# Minibinder swaps against an Acidobacteriaceae zinc ribbon protein

A glutamine on a short helix, flanked by greasy loops, marks the binding site on this zinc ribbon domain-containing protein from an Acidobacteriaceae bacterium. The binder has 68 residues and meets the site with two helices. All structures and binding changes here are computed predictions, not measurements.

Target: MAGIEVKAHCPVLFTQYRMNKINLEIDGQPHVIAWDQPFYKDLAPGKHKVSANIQGLLTKGPTRHLDVTVEPGQITEVTYSLTLLSVINPGKLEVSGKRAAAPDPAQLRCPACGTALPAESRFCLKCGARIP

Starting binder: NPPPSSKKEELKEKTILAIIAQIINGLLFLKVAKKIEEAGGEGEEEKKKIVAIIFQIINEIIIKKILN

The predicted pose of the binder on its target:
Amino acid sequence: MAGIEVKAHCPVLFTQYRMNKINLEIDGQPHVIAWDQPFYKDLAPGKHKVSANIQGLLTKGPTRHLDVTVEPGQITEVTYSLTLLSVINPGKLEVSGKRAAAPDPAQLRCPACGTALPAESRFCLKCGARIP
Amino acid sequence: NPPPSSKKEELKEKTILAIIAQIINGLLFLKVAKKIEEAGGEGEEEKKKIVAIIFQIINEIIIKKILN
């Protein structure tokens, strides 16, 4: 399982913008996200294009673009934030971390090695540990 | 009309002014929002939304004018 987790961070100096939403685009697919709410999307391993901008009242914030390489078994963490370091409009989009993909709650996994197993397995196919 | 190298310096000065304007706008909004919270009462959240909209509009206009 592989994917992306996107969070939007609104610093205290930009609190007047906390009512605004963020436009997010992943591989051409549009999404709208809220501040401080993780947005998860399963993605095939490989290269993906991410872009984001803040919705403005008079003008759109500049769209920030990020190319992300998603690895198998990994969730790539991406953050969109407002910063004072932007020349035109305060927006930054960057990879902020990576973590192991959370196991599917319905997915049976070996407690010893973590190998994904068919439902109803009694023993791990890889390491031989007994499945409870 | 300034020479090209002076145009780079002008852009840096405008960027600094825009950052200062953003800081002032943000601090003033926080001050006004705090006063609305201290006063309390009916419609507190709606008042904060209206003020946030006003400060966003002012900020967008000022930043756009500084950078253009």
């Amino acid at each position: 399982m592989a994917g992306i987790e996107v969070k939007a961070h609104c610093p205290v100096l930009f609190t007047q913008y906390r009512m605004n939403k963020i436009n997010l685009e992943i591989d051409g697919q549009p999404h709208v996200i809220a501040w401080d709410q993780p947005f998860y999307k399963d993605l095939a391993p490989g290269k993906h294009k991410v872009s984001a901008n803040i919705q403005g009242l008079l003008t759109k914030g500049p769209t920030r673009h990020l190319d992300v390489t998603v690895e198998p078994g990994q969730i790539t963490e991406v953050t969109y934030s407002l910063t004072l370091l932007s020349v035109i409009n305060p927006g930054k989009l960057e990879v902020s971390g990576k973590r192991a993909a959370a196991p599917d709650p319905a997915q049976l996994r070996c407690p010893a090695c973590g190998t994904a197993l068919p439902a109803e397995s009694r023993f791990c196919l890889k390491c031989g540990a007994r499945i409870p | 009309n300034p020479p090209p190298s002076s145009k780079k310096e002008e852009l840096k000065e405008k960027t600094i002014l825009a950052i200062i304007a953003q800081i002032i706008n943000g601090l003033l909004f926080l001050k006004v929002a705090k006063k609305i919270e201290e006063a309390g009462g009916e419609g507190e959240e709606e008042k904060k939304k209206i003020v946030a909209i006003i400060f966003q509009i002012i900020n967008e206009i000022i930043i756009k004018k500084i950078l253009n």

Each mutant is built on the incumbent, the best design so far, and its swaps are kept only if it displaces that design.

Mutant 1. With Gln56Arg and Glu60Arg, the predicted association with the target deteriorates sharply. In the incumbent's second helix, Gln56 hydrogen-bonds to the target's Gln16 backbone and Asn20, while Glu60 rests against target Leu58. The mutant cannot be placed reliably, perhaps because the longer, charged arginine cannot reproduce the amide's bonds at 56.

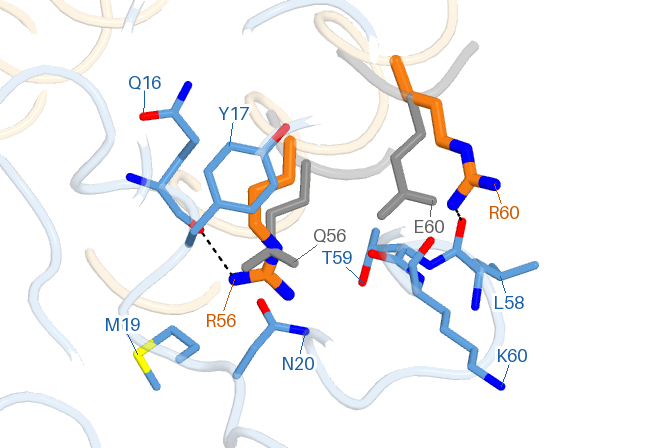
Gln56Arg and Glu60Arg near target Gln16, Asn20 and Leu58, with old side chains gray, new ones orange and target residues blue. In every panel, a dashed line is a polar contact in that particular model; the discussion ignores those that don't recur across predictions.

Mutant 2. Engineered into the incumbent, Gln22Phe and Phe29Asp greatly loosen predicted binding. On the first helix, Gln22 ordinarily lies against target Phe14 and Leu84, and Phe29 covers target Thr15 and Gln16. No trustworthy complex emerges. Crowding at 22 or losing the ring at 29 could be responsible.

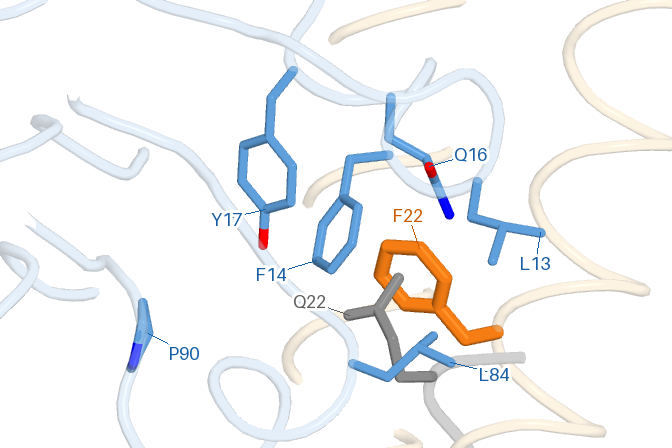
Gln22Phe beside target Phe14 and Leu84.

Mutant 3. The modelled interaction between the target and the Ile23Met, Leu30Val, Ile61Leu variant suffers badly. In the first helix, Ile23 meets target Leu84 and Leu30 meets target Val12 and Thr15; in the second, Ile61 only grazes target Leu58. All the replacements remain hydrophobic, yet placement becomes uncertain, which suggests that shape matters too.

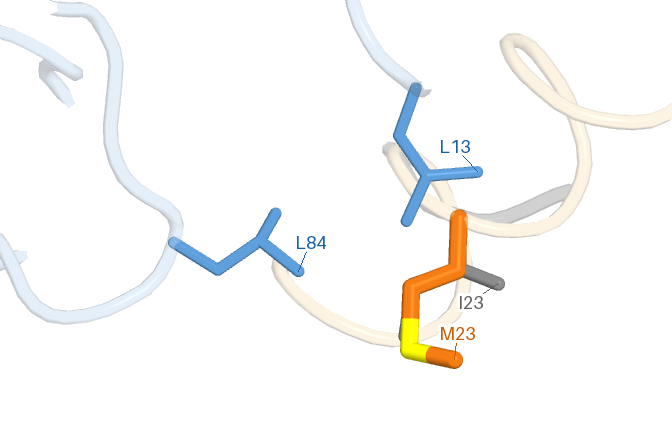
Ile23Met beside target Leu13 and Leu84.

Mutant 4. If the binder undergoes Gln56Leu and Glu60Ile, its complex is expected to form far less readily. Both new side chains might suit target Leu57 and Leu58, but leucine cannot make Gln56's hydrogen bonds. That may be why no dependable arrangement is found.

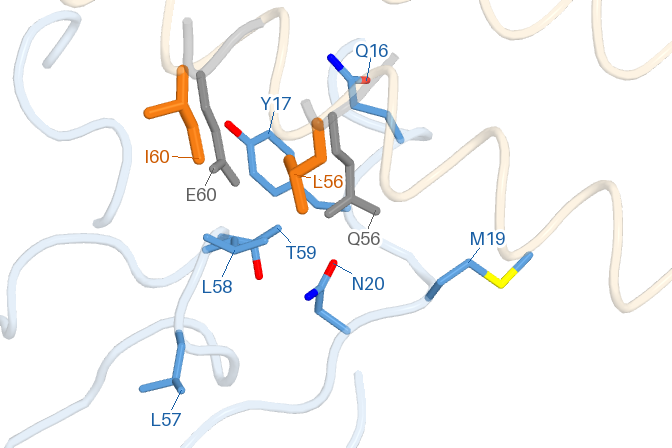
Gln56Leu and Glu60Ile near target Gln16, Asn20, Leu57 and Leu58.

Mutant 5. Leu27Phe, Phe29Arg and Ile53Tyr versus the incumbent: much weaker predicted binding. The swaps put rings where binder Leu27 meets target Leu13 and binder Ile53 meets target Met19 and Leu57, and a charge over target Thr15. With the complex unresolved, their effects cannot be separated.

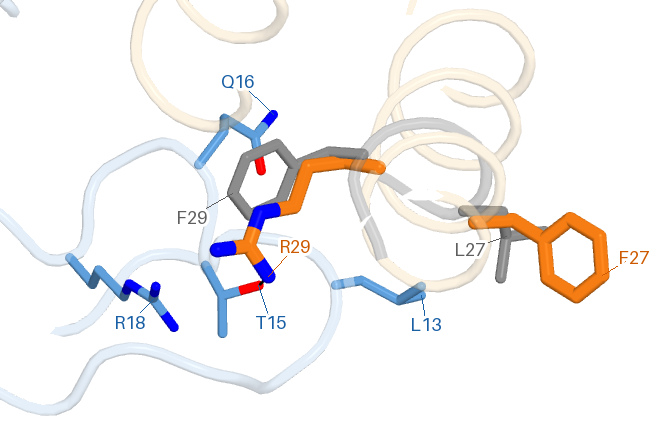
Phe29Arg and Leu27Phe near target Leu13, Thr15 and Gln16.

Mutant 6. Predicted affinity after Leu27Ala, Glu60Arg and Leu67Ile stands below the incumbent's. Ala27 no longer reaches target Leu13, Arg60 trades target Leu58 for backbone hydrogen bonds to target Thr59 and Lys60, and Ile67 keeps the contact with target Ile88. Binder Ile23 shifts from target Leu84 to Leu13, and binder Ile53 leaves target Met19. The new bonds apparently do not repay the lost packing.

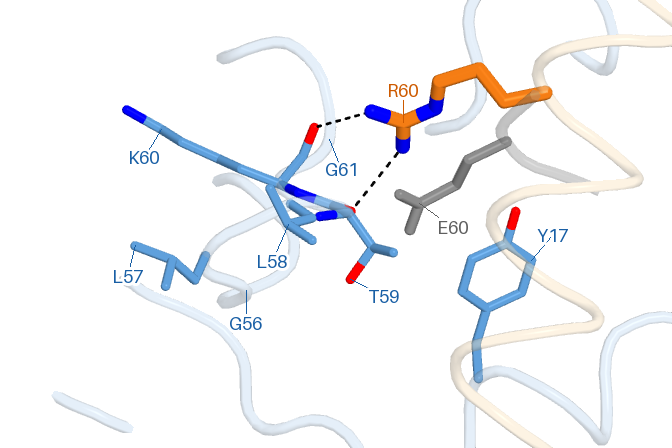
Glu60Arg beside target Leu58, Thr59 and Lys60.

Mutant 7. With Ala52Gln, Ile53Tyr and Asn59Asp, all on the second helix, the modelled association deteriorates. Gln52 adds a bond to the target's Thr15 backbone, Tyr53 retains target Met19 and Leu57, and Asp59 still bonds to target Tyr17. The cost may lie on the first helix, which gains target Leu85 but loses Asn25's bond to target Gln16 and Ile23's contact with target Leu84.

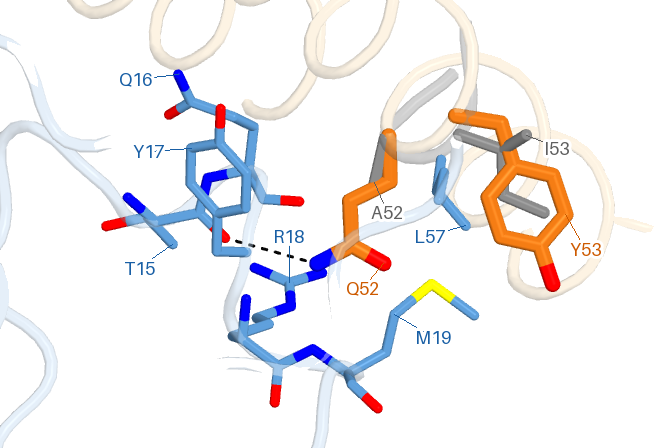
Ala52Gln and Ile53Tyr near target Thr15, Gln16, Met19 and Leu57.

Mutant 8. Introducing Leu30Ile and Ala52Gly loosens predicted binding. Ile30 keeps target Val12 but lets go of Thr15, and Gly52 only brushes target Gln16, where alanine's methyl group used to sit. Thinner packing is a likely cause, and glycine may also destabilize the helix.

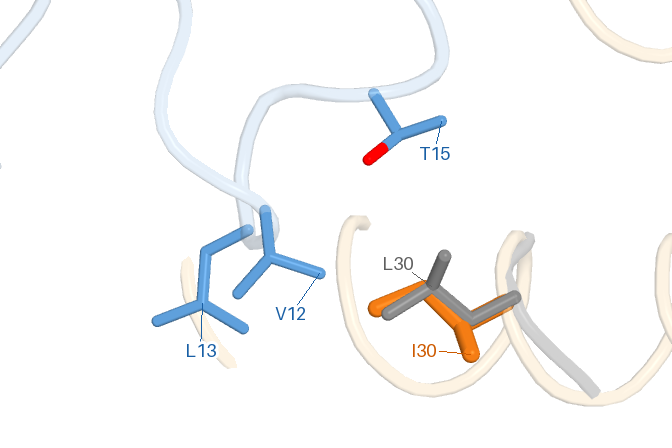
Leu30Ile beside target Val12 and Thr15.

Mutant 9. The computed interaction between the target and the Phe29His, Glu60Asp variant suffers. His29 still covers target Thr15 and Gln16 and adds a hydrogen bond to Thr15. The shorter Asp60 leaves target Leu58 and bonds to target Tyr17. Again, polar gains seem not to offset reduced nonpolar contact.

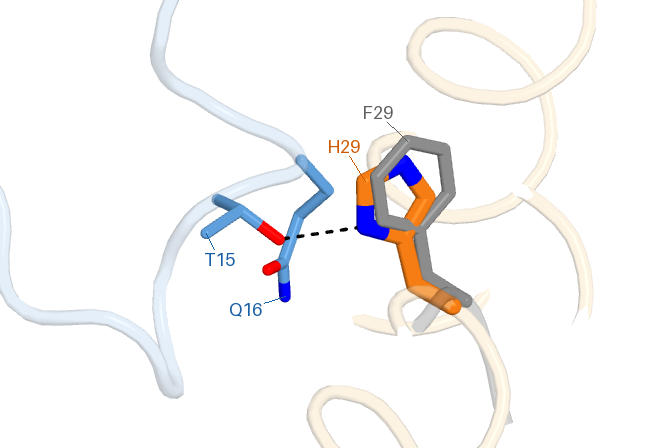
Phe29His beside target Thr15 and Gln16.

Mutant 10. If the binder undergoes Gln56Ala and Ile63Val, the complex is predicted to form much less readily. No reliable structure results. Ile63 has no lasting target contact in this incumbent, so suspicion falls on removing Gln56's hydrogen bonds and its packing against target Gln16, Tyr17 and Leu57.

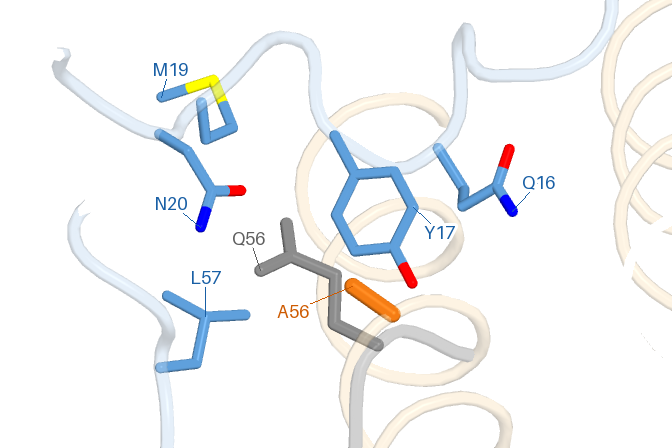
Gln56Ala near target Gln16, Tyr17, Asn20 and Leu57.

Mutant 11. Leu27Ile, Phe29Tyr and Gln56Arg versus the incumbent: far weaker in the prediction. The swaps facing target Leu13 and Thr15 are conservative, but the binder finds no settled position. As in mutant 1, losing the amide at 56 is a plausible cause.

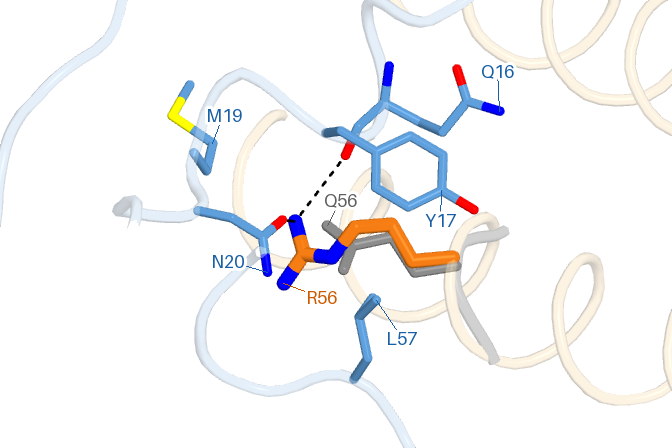
Gln56Arg near target Gln16, Tyr17 and Asn20.

Mutant 12. Expected affinity after Phe29His, Gln56Met and Glu60Gln stands far below the incumbent's. The complex is too uncertain to read, although His29 permitted a defined one in mutant 9. Methionine approximates glutamine's size without its amide, hinting that filling the space beside target Gln16 and Asn20 is not enough.

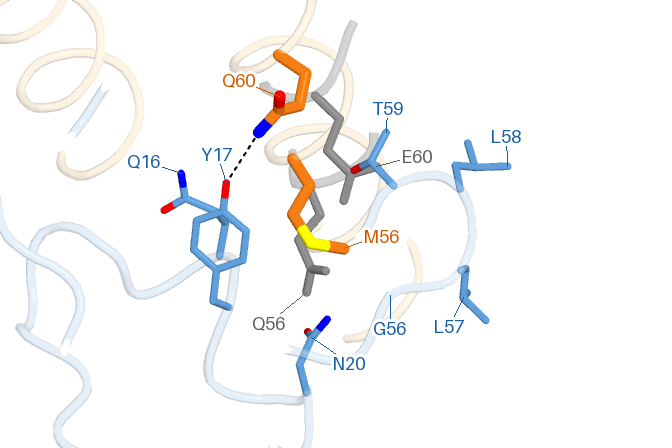
Gln56Met and Glu60Gln near target Gln16, Asn20 and Leu58.

Mutant 13. With Gln22Thr, Gly26Phe and Ile57Leu, the predicted association deteriorates severely. Gly26, on the first helix, skims target Leu13 and Gln16, so a ring there may hold the surfaces apart. Threonine also shortens the reach toward target Phe14 and Leu84, while position 57 stays aliphatic. No credible complex is available to test these readings.

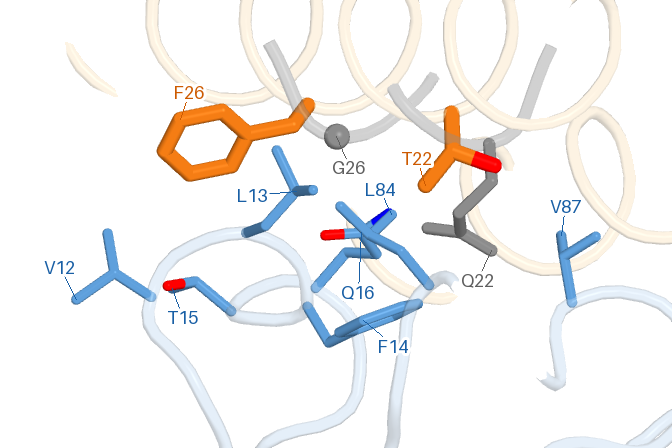
Gln22Thr and Gly26Phe near target Leu13, Phe14, Gln16 and Leu84.

Mutant 14. Engineered into the incumbent, Phe29Tyr, Ile57Leu and Leu67Tyr tighten predicted binding. Tyr29 still covers target Thr15 and Gln16, and Tyr67, near the binder's end, still meets target Ile88. Binder Leu57 now touches target Leu57 as well as Leu58. Broader packing may help, but the contacts change little and single out no swap. This mutant becomes the incumbent.

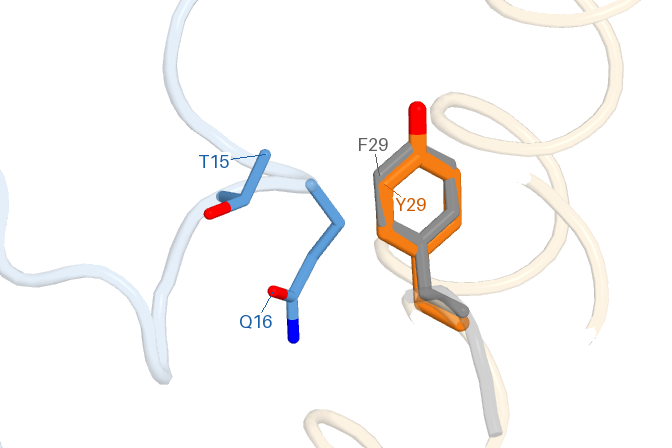
Phe29Tyr beside target Thr15 and Gln16.

Mutant 15. The modelled interaction between the target and the Leu57Val, Asn59Arg variant benefits. Val57 loses steady contact with the target's leucines. Where Asn59 bonded to target Tyr17, Arg59 lies against target Phe14, Tyr17 and Pro90 and bonds to the target's Val87 backbone. Binder Gln22 also gains a bond to the target's Leu84 backbone. Arginine's long chain and flat, charged tip plausibly suit these rings and bridge to the loop beyond. Both swaps carry forward in the new incumbent.

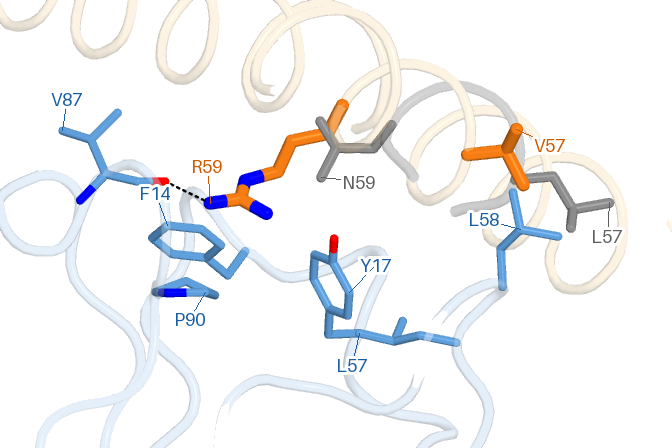
Asn59Arg and Leu57Val near target Phe14, Tyr17, Leu58, Val87 and Pro90.

Mutant 16. If the binder undergoes Leu30Tyr and Phe55Ile, its complex is expected to form far less readily. Tyr30 loses target Val12 and hardly reaches Thr15, while Ile55, on the second helix, keeps the contact with target Gln16. Binder Arg59 leaves target Phe14 and Pro90, and binder Gln22 switches backbone partner from target Leu84 to Leu13. A poor fit at 30 may shift the whole interface.

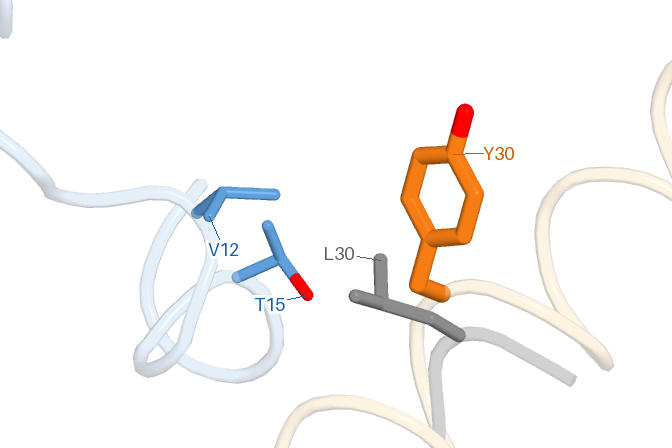
Leu30Tyr beside target Val12 and Thr15.

Mutant 17. Leu30Ile and Arg59Lys versus the incumbent: weaker predicted binding. Ile30 again misses target Thr15. Lys59 touches and bonds to target Tyr17 but gives up Phe14, Pro90 and the Val87 backbone. Positive charge alone seems not to replace arginine, though Ile30 may share the blame.

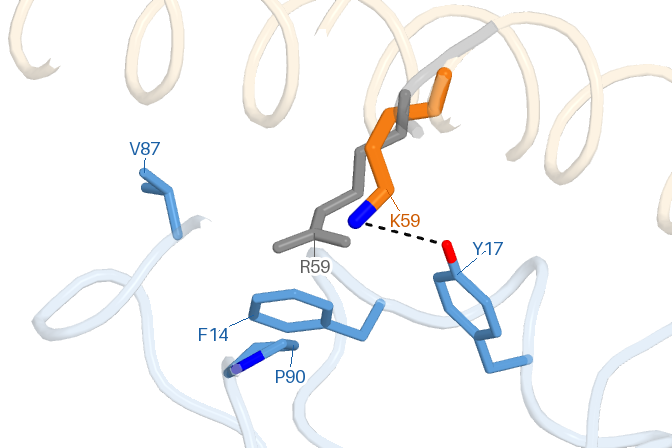
Arg59Lys near target Phe14, Tyr17, Val87 and Pro90.

Mutant 18. Computed affinity after Glu60Lys and Ile63Ser stands far below the incumbent's. Glu60 by now touches target Leu58 and bonds to both side chain and backbone of target Thr59; Lys60 instead bonds to the backbone of target Leu58 and Lys60. The small, polar Ser63 largely surrenders isoleucine's contact with target Val87 and Ile88. Both losses probably contribute.

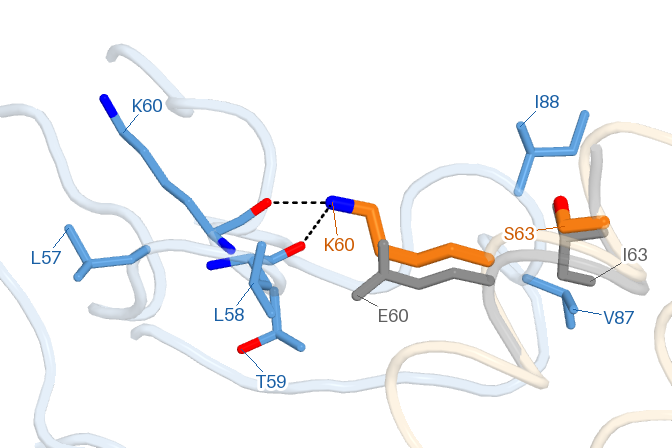
Glu60Lys and Ile63Ser near target Leu58, Thr59, Val87 and Ile88.

The best design overall is mutant 15, which differs from the start by Phe29Tyr, Ile57Val, Asn59Arg and Leu67Tyr. Its interface is confidently modelled, and its predicted binding is far stronger than the starting binder's.

Final binder: NPPPSSKKEELKEKTILAIIAQIINGLLYLKVAKKIEEAGGEGEEEKKKIVAIIFQVIREIIIKKIYN

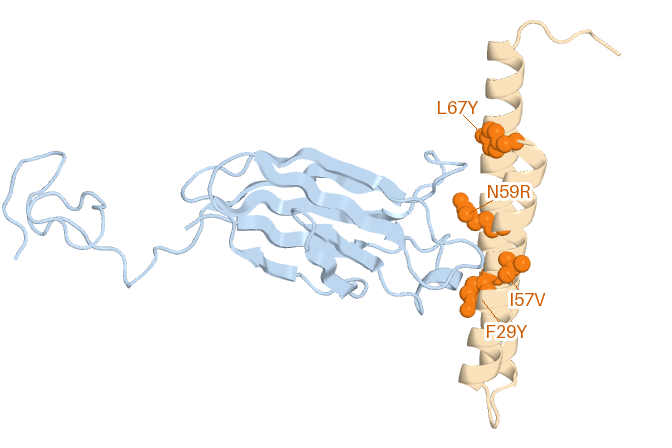
The final complex, with the target pale blue, the binder pale orange and side chains that differ from the start as orange spheres.

The predictions favor a polar center surrounded by fitted hydrophobic contacts, although no swap is tested alone. At the center, binder Asn25 bonds to target Gln16, and binder Gln56 to that residue's backbone and target Asn20; every mutant replacing Gln56 fares far worse. Arginine is favored at binder position 59, spanning target Phe14, Tyr17, Val87 and Pro90, and glutamate at 60, beside target Leu58 and Thr59.

Around these, the predictions favor binder Gln22 and Ile23 against target Leu84, leucines at 27 and 30 against target Leu13 and Val12, an aromatic ring at 29 over target Thr15, Ile53 against target Met19, and Ile63 and Tyr67 against target Val87 and Ile88. They argue against bulk at 26, glycine at 52, reshaping Leu30, and trading nonpolar contact for extra hydrogen bonds.